User: How can a nanobody grip a mostly helical surface where aliphatic and aromatic side chains lie among charged ones, burying the greasy parts without stranding polar groups away from water? The target is transcription factor E (HTH TFE/IIEalpha-type domain) from Pyrobaculum arsenaticum.

Target: MKDAYLYVVEKSVAWEFDSPEYGRLARKIVELLYERKEDLTDDRIAILLNISTAETRRILQYLMKLNLIGVRKKTTEDYRIEYAWYVDDEIIR

Starting nanobody: EVQLVESGGGLVQPGGSLRLSCAASGFTSSINLMGWFRQAPGQEREFVALIFWRGGSTDYSDSARGRFTISRDNAKNTVYLQMNSLKPEDTGVYFCAALADRVNPDSLSGLYWGQGTQVTVSS

Predicted structure:
Amino acid sequence: MKDAYLYVVEKSVAWEFDSPEYGRLARKIVELLYERKEDLTDDRIAILLNISTAETRRILQYLMKLNLIGVRKKTTEDYRIEYAWYVDDEIIR
Amino acid sequence: EVQLVESGGGLVQPGGSLRLSCAASGFTSSINLMGWFRQAPGQEREFVALIFWRGGSTDYSDSARGRFTISRDNAKNTVYLQMNSLKPEDTGVYFCAALADRVNPDSLSGLYWGQGTQVTVSS
Repeated sequence: MKDAYLYVVEKSVAWEFDSPEYGRLARKIVELLYERKEDLTDDRIAILLNISTAETRRILQYLMKLNLIGVRKKTTEDYRIEYAWYVDDEIIR
Repeated sequence: EVQLVESGGGLVQPGGSLRLSCAASGFTSSINLMGWFRQAPGQEREFVALIFWRGGSTDYSDSARGRFTISRDNAKNTVYLQMNSLKPEDTGVYFCAALADRVNPDSLSGLYWGQGTQVTVSS
């Protein structure tokens, strides 16, 4: 994982939400997504990191605005729309 | 096309000073932050300093604090790094970084890098 990318994620989120804790959570979220190499929903991320879905969604939406995280729209077999998040090598560059 | 162009690197004796510049061009959206990272041979790129474009808040690595000053010129989309009291351990390639709000649709990342400028602190 690129240390520079992690630093930018942590500091930009901490600054936006005036919360060093949100910055640290953002870092954990992107680390999780990069290491697992699979797309995860906001609910799944929240469970794996033992944090609220509301916090997770705020951070994910902000990172998406800055193109520091990727999102993939999926239609489930029961025709519901689901959003899954990812971090890959193209985003980190 | 987004470009970050660094300048101001060079060879300087210990205790000397250098001023780095990084000019940003080609952004279709506003800049969120700009900053400096450095890389010594055989090392990973490490944080030096950053400045948030809105409000002008700054942050420094422990090694930079008290010796380096980051500043900006909003009209020129340019960030500066004033480096004083330079030490041999400051030697490396200094890279400019920029994070854009709402990047170009063709970009895969909001984080952009310059090509780097060499700083050498040696007797």

Model: The starting design lays its framework and CDR2 along the target's helix from A4 to W15, while CDR3 reaches the target's K65 to L68, E90 and I91. Numbering is sequential along each chain, not an antibody scheme. All structures and outcomes here are computed, and experiments might disagree.

User: Binder R54 in CDR2 rests on target W15, and binder L99 in CDR3 sits among target V8, L66 and L68. Is R54I/L99Y harmful or helpful?

Model: Very harmful, the predictions suggest, so the starting design remains the current lead. The mutant has no reliable binding arrangement. Tyrosine may be too large or polar for the leucine's niche, but this pair cannot separate the substitutions.

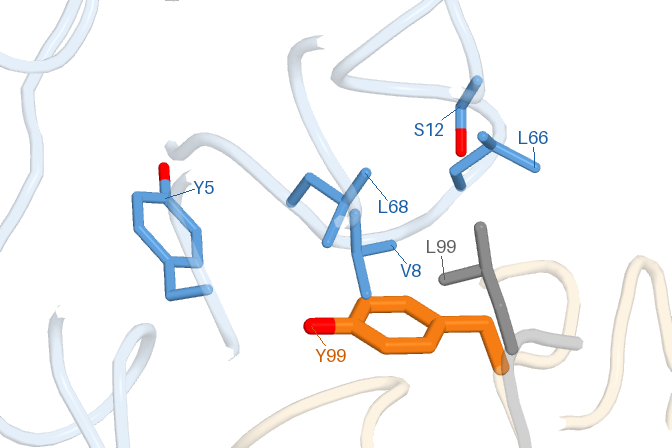
L99Y near target V8, L66 and L68, with the old side chain gray, the new one orange and target residues blue. Dashes in these pictures mark polar contacts in a single prediction; only those that persist from model to model count as bonds in the text.

User: Binder D101 in CDR3 only grazes target L66. True or false: D101F would boost predicted affinity.

Model: True, predicted affinity rises, and this mutant becomes the current lead. F101 lies against target Y62, K65 and L66, probably covering nonpolar surface that suits a carboxylate poorly. Nearby, binder G110 shifts its backbone hydrogen bond from target N67 to L66, and binder S109 lets go of target I91.

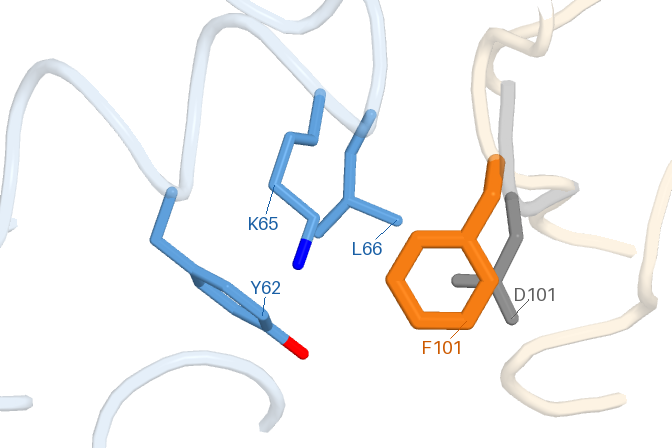
D101F beside target Y62, K65 and L66.

User: Binder R54 now touches target W15 and forms a salt bridge with E16. Is R54F predicted to bind more tightly or more loosely than the current lead?

Model: Slightly more loosely in the model, so arginine stays. The ring hardly reaches W15 and cannot pair with E16, which may explain the dip. Binder N32 also loses touch with target Y62 and L66.

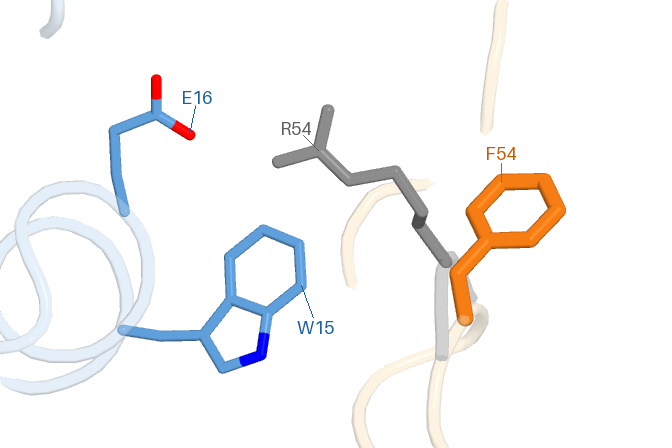
R54F beside target W15 and E16.

User: In CDR3, binder R102 hydrogen-bonds to target N67 and the backbones of M64 and K65, while binder S109 brushes target L66 and N67. Does R102Y/S109T hurt or help?

Model: Neither, apparently: predicted binding is about level, and the current lead stands. Y102 keeps the K65 contacts but drops the other hydrogen bonds. T109 bonds to the backbone of target I91 and leans on I91 and R93. Gains and losses may cancel.

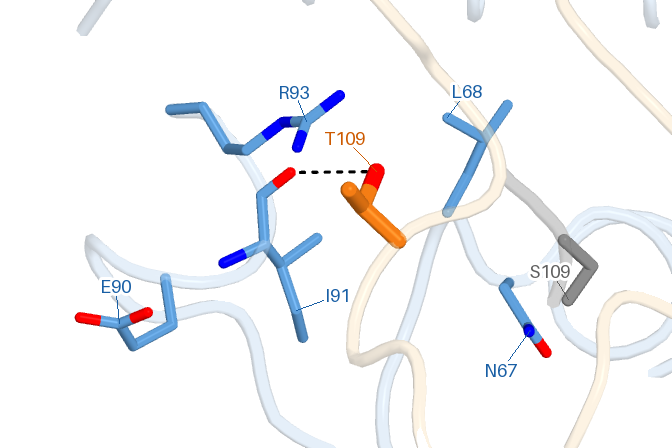
S109T near target N67, I91 and R93, with the old binder superimposed on the new pose.

User: In CDR2, binder L50 contacts target Y7 and K11, and binder F52 contacts target S12 and W15. True or false: L50V/F52M would raise computed affinity.

Model: True, computed affinity goes up, and both substitutions are kept. V50 touches Y7, and binder V50, M52 and S57 gather around W15, although binder R54 loses W15 and E16. A smaller side chain and a more flexible one may accommodate the indole better, but neither earns the credit alone.

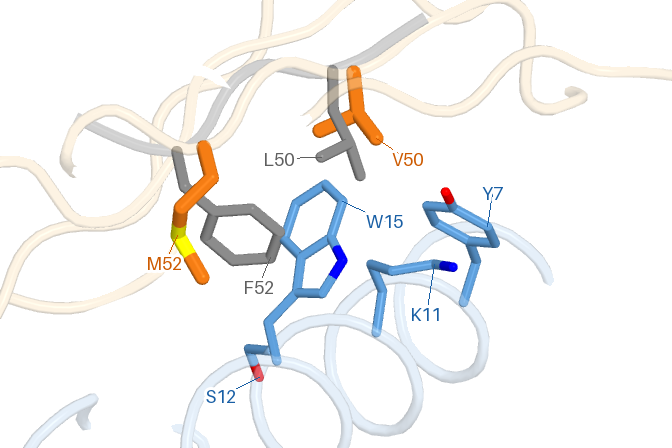
L50V/F52M with target Y7, K11, S12 and W15.

User: Binder F101 covers target Y62, K65 and L66. Would F101A tighten or loosen modelled binding?

Model: Modelled binding loosens, so the mutant is set aside. Alanine still meets K65 and L66 but misses Y62, and the backbone bonds from binder R102 and G110 to target K65 and L66 disappear. The ring probably supplies useful buried surface.

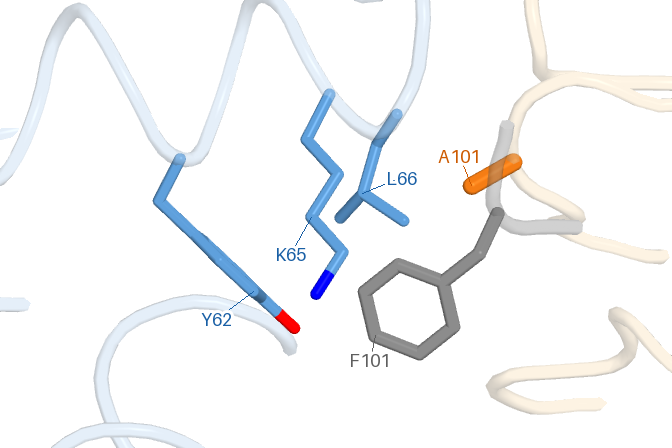
F101A beside target Y62, K65 and L66.

User: Binder L99 nestles against target V8, L66 and L68, and binder F101 against target Y62, K65 and L66. Is L99W/F101W harmful or helpful?

Model: Severely harmful, by prediction, and the current lead is unchanged. No dependable complex emerges. Crowding by either tryptophan is plausible.

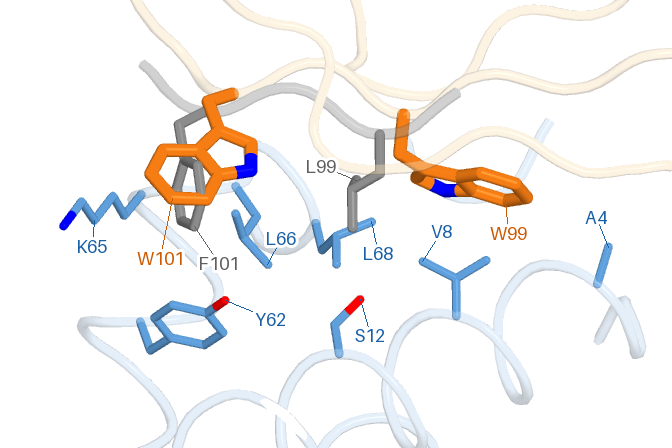
L99W/F101W among target V8, Y62, K65, L66 and L68.

User: Binder N32 in CDR1 hydrogen-bonds to target Y62 and touches L66, sharing that patch with binder F101. True or false: N32Q/F101E would increase expected affinity.

Model: False; expected affinity falls, and neither substitution is kept. E101 forms a salt bridge with target K65, but both new residues miss Y62, and binder V50 and S57 leave target W15. The charge pair probably cannot repay the lost packing.

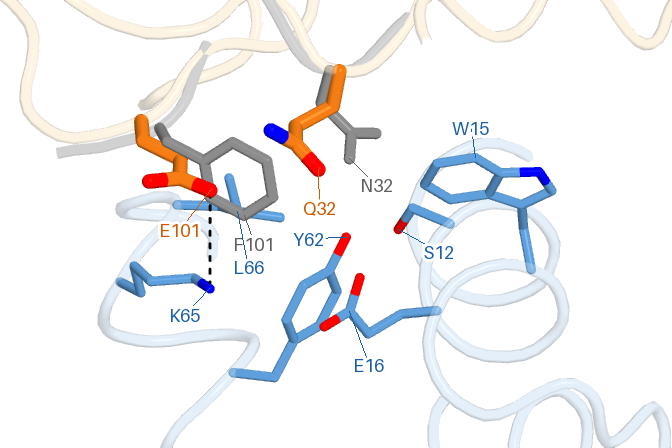
N32Q/F101E with target W15, Y62, K65 and L66.

User: What about L99W alone, replacing the binder leucine that meets target V8, L66 and L68? Is predicted binding tighter or looser?

Model: Far looser in the prediction, so leucine stays. Again there is no trustworthy pose, so this substitution suffices to disrupt the modelled complex. Together with the tyrosine mutant, it suggests a space too tight for large aromatic rings.

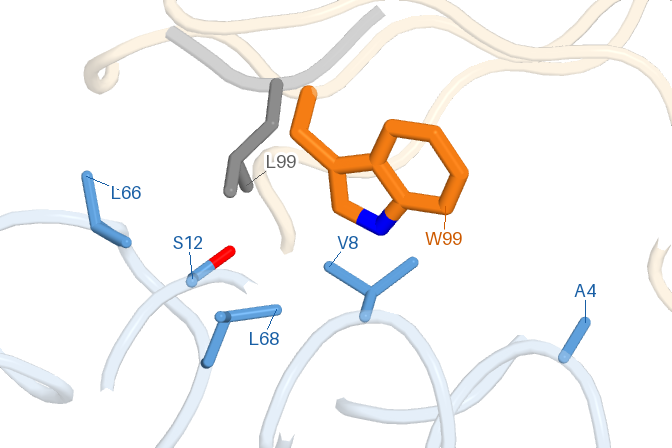
L99W among target V8, L66 and L68.

User: Binder A100 in CDR3 skims target K65 and L66, while binder F101 presses on both and on Y62. Does A100I/F101A do harm or good?

Model: Good, apparently: predicted binding improves, making this the current lead. Both new residues merely graze L66, but binder S107 and S109 gain hydrogen bonds to target N67 and I91, respectively. Since F101A alone is unfavorable in the same background, the benefit points to A100I. Its direct contacts do not explain this; perhaps the branched side chain shapes the loop.

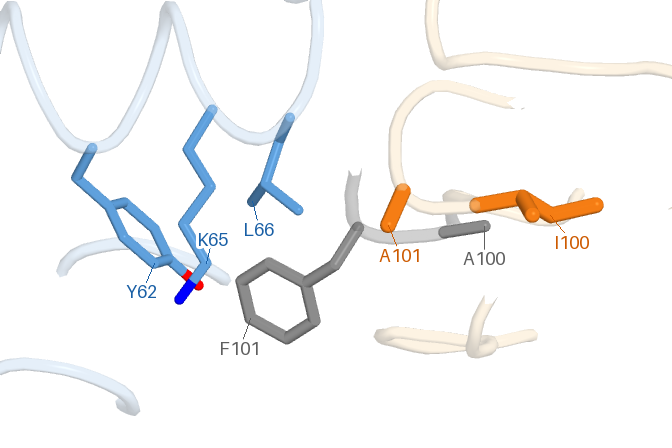
A100I/F101A beside target Y62, K65 and L66.

User: Binder L108 in CDR3 has only glancing contact with target N67, E90 and I91. True or false: L108P would boost modelled affinity.

Model: False; modelled affinity stays about level, and leucine is retained. Proline settles against E90, while binder R102 loses its packing against N67. This lightly engaged position seems tolerant.

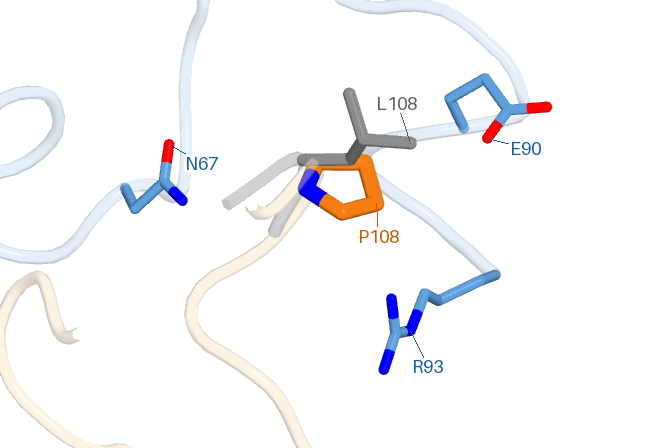
L108P near target N67, E90 and R93.

User: Binder N32 bonds to target Y62 and touches L66, and binder M52 lies on target W15. Is N32Q/M52N expected to bind more tightly or more loosely?

Model: Neither; it is expected to bind about as well, and is not carried forward. Q32 keeps L66 and N52 keeps W15. The Y62 bond goes, possibly offset by a backbone bond between binder G110 and target L66.

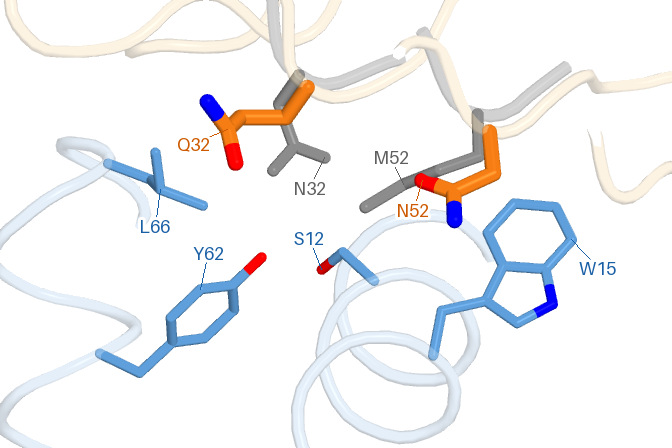
N32Q/M52N with target S12, W15, Y62 and L66.

User: Binder L33 in CDR1 sits against target S12 and W15. Is L33Q harmful or helpful?

Model: Harmful, according to the model, so L33 remains. Glutamine hydrogen-bonds to S12 but gives up the leucine's packing. Binder S57 also leaves W15, and binder N32 leaves target Y62 and L66. A nonpolar side chain here may support its neighbors.

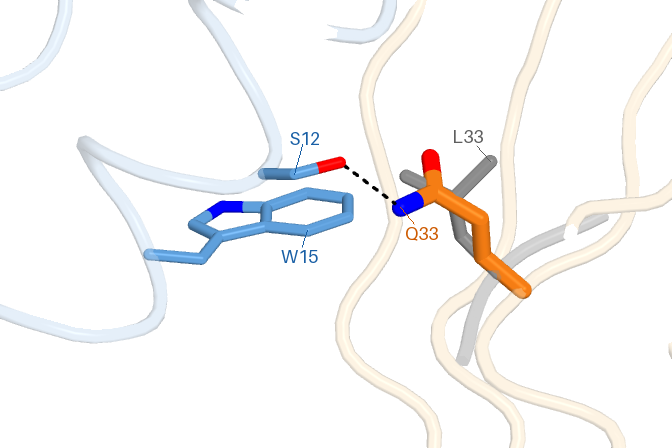
L33Q beside target S12 and W15.

User: Binder L111 in CDR3 contacts target Y5 and V8. True or false: L111N would lift predicted affinity.

Model: False; predicted affinity drops sharply, and the current lead holds. The mutant cannot be placed on the target with confidence. A shorter, polar amide likely makes a poor partner for this hydrophobic patch.

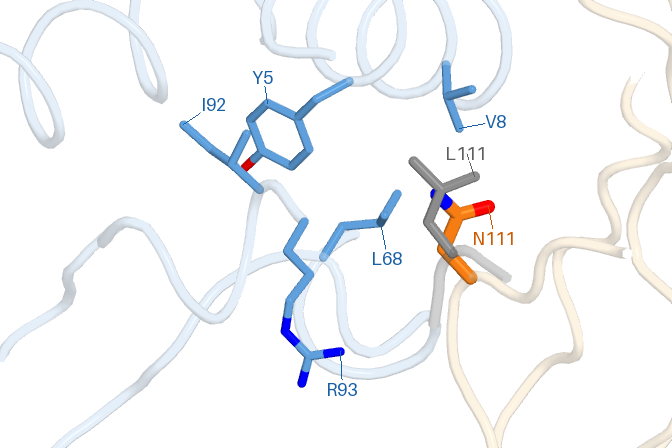
L111N near target Y5, V8 and L68.

User: Binder R54 pairs with target E16 again in the current lead, and binder Y112 in CDR3 just reaches target R93. Would R54F/Y112E make computed binding tighter or looser?

Model: Computed binding is much looser, so both are discarded. E112 forms a salt bridge with R93, but F54 finds no stable partner, and binder N32, L33 and V50 lose contacts with target Y62, S12 and Y7, respectively. R54F alone costs little in an earlier background, which casts suspicion on Y112E or the combination without settling it.

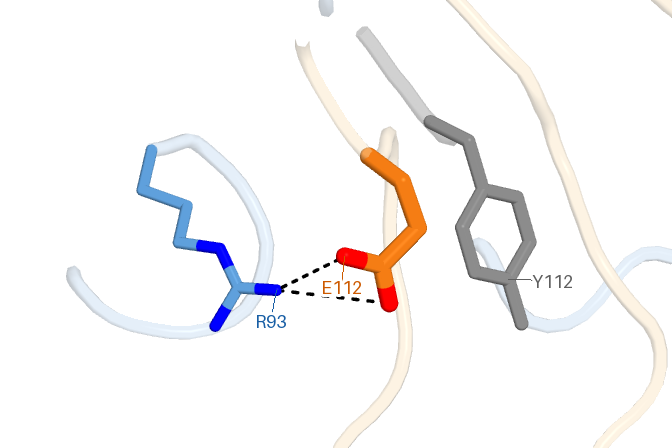
Y112E beside target R93.

User: Binder A101 makes only faint contact with target L66. Does A101F hurt or help?

Model: It helps, by prediction, and the mutant becomes the current lead. The ring lies against target K65 and L66, probably adding buried surface on top of whatever I100 contributes.

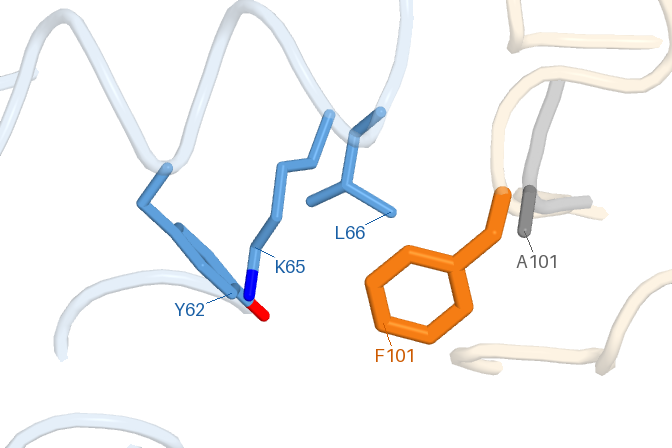
A101F beside target Y62, K65 and L66.

User: Which design is best overall?

Model: The one carrying L50V/F52M/A100I/D101F. It is predicted to bind far better than the start, with a confidently modelled interface.

Final nanobody: EVQLVESGGGLVQPGGSLRLSCAASGFTSSINLMGWFRQAPGQEREFVAVIMWRGGSTDYSDSARGRFTISRDNAKNTVYLQMNSLKPEDTGVYFCAALIFRVNPDSLSGLYWGQGTQVTVSS

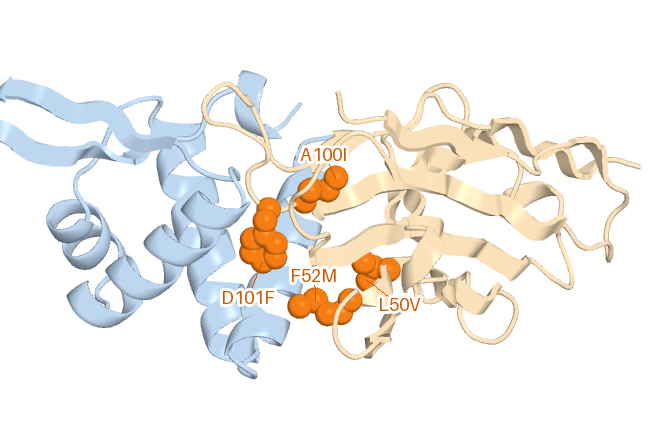
The final complex, with the target pale blue, the binder pale orange and side chains that differ from the start as orange spheres.

User: What does this target want from a binder?

Model: The predictions favor well-fitted nonpolar side chains: binder L99 against target V8, L66 and L68, binder L111 against V8, and binder L33 against V8 and S12. They favor phenylalanine at binder position 101, over target K65 and L66, and isoleucine at 100, whose benefit looks indirect. Around target Y7 and W15 they prefer binder V50 with M52, though position 52 seems to accept a polar residue too.

Polar contacts border this core in the final model. Binder R54 pairs with target E16, binder D59 (never varied) pairs with target K11, and CDR3 hydrogen-bonds to target M64, K65, N67 and I91. Binder positions 102, 108 and 109 tolerate the substitutions tried.

The predictions disfavor large aromatics at binder position 99 and polar amides at 33 or 111. They also give no support to trading the rings at 101 or 112 for glutamate, since both double mutants that do so fare worse despite a new salt bridge.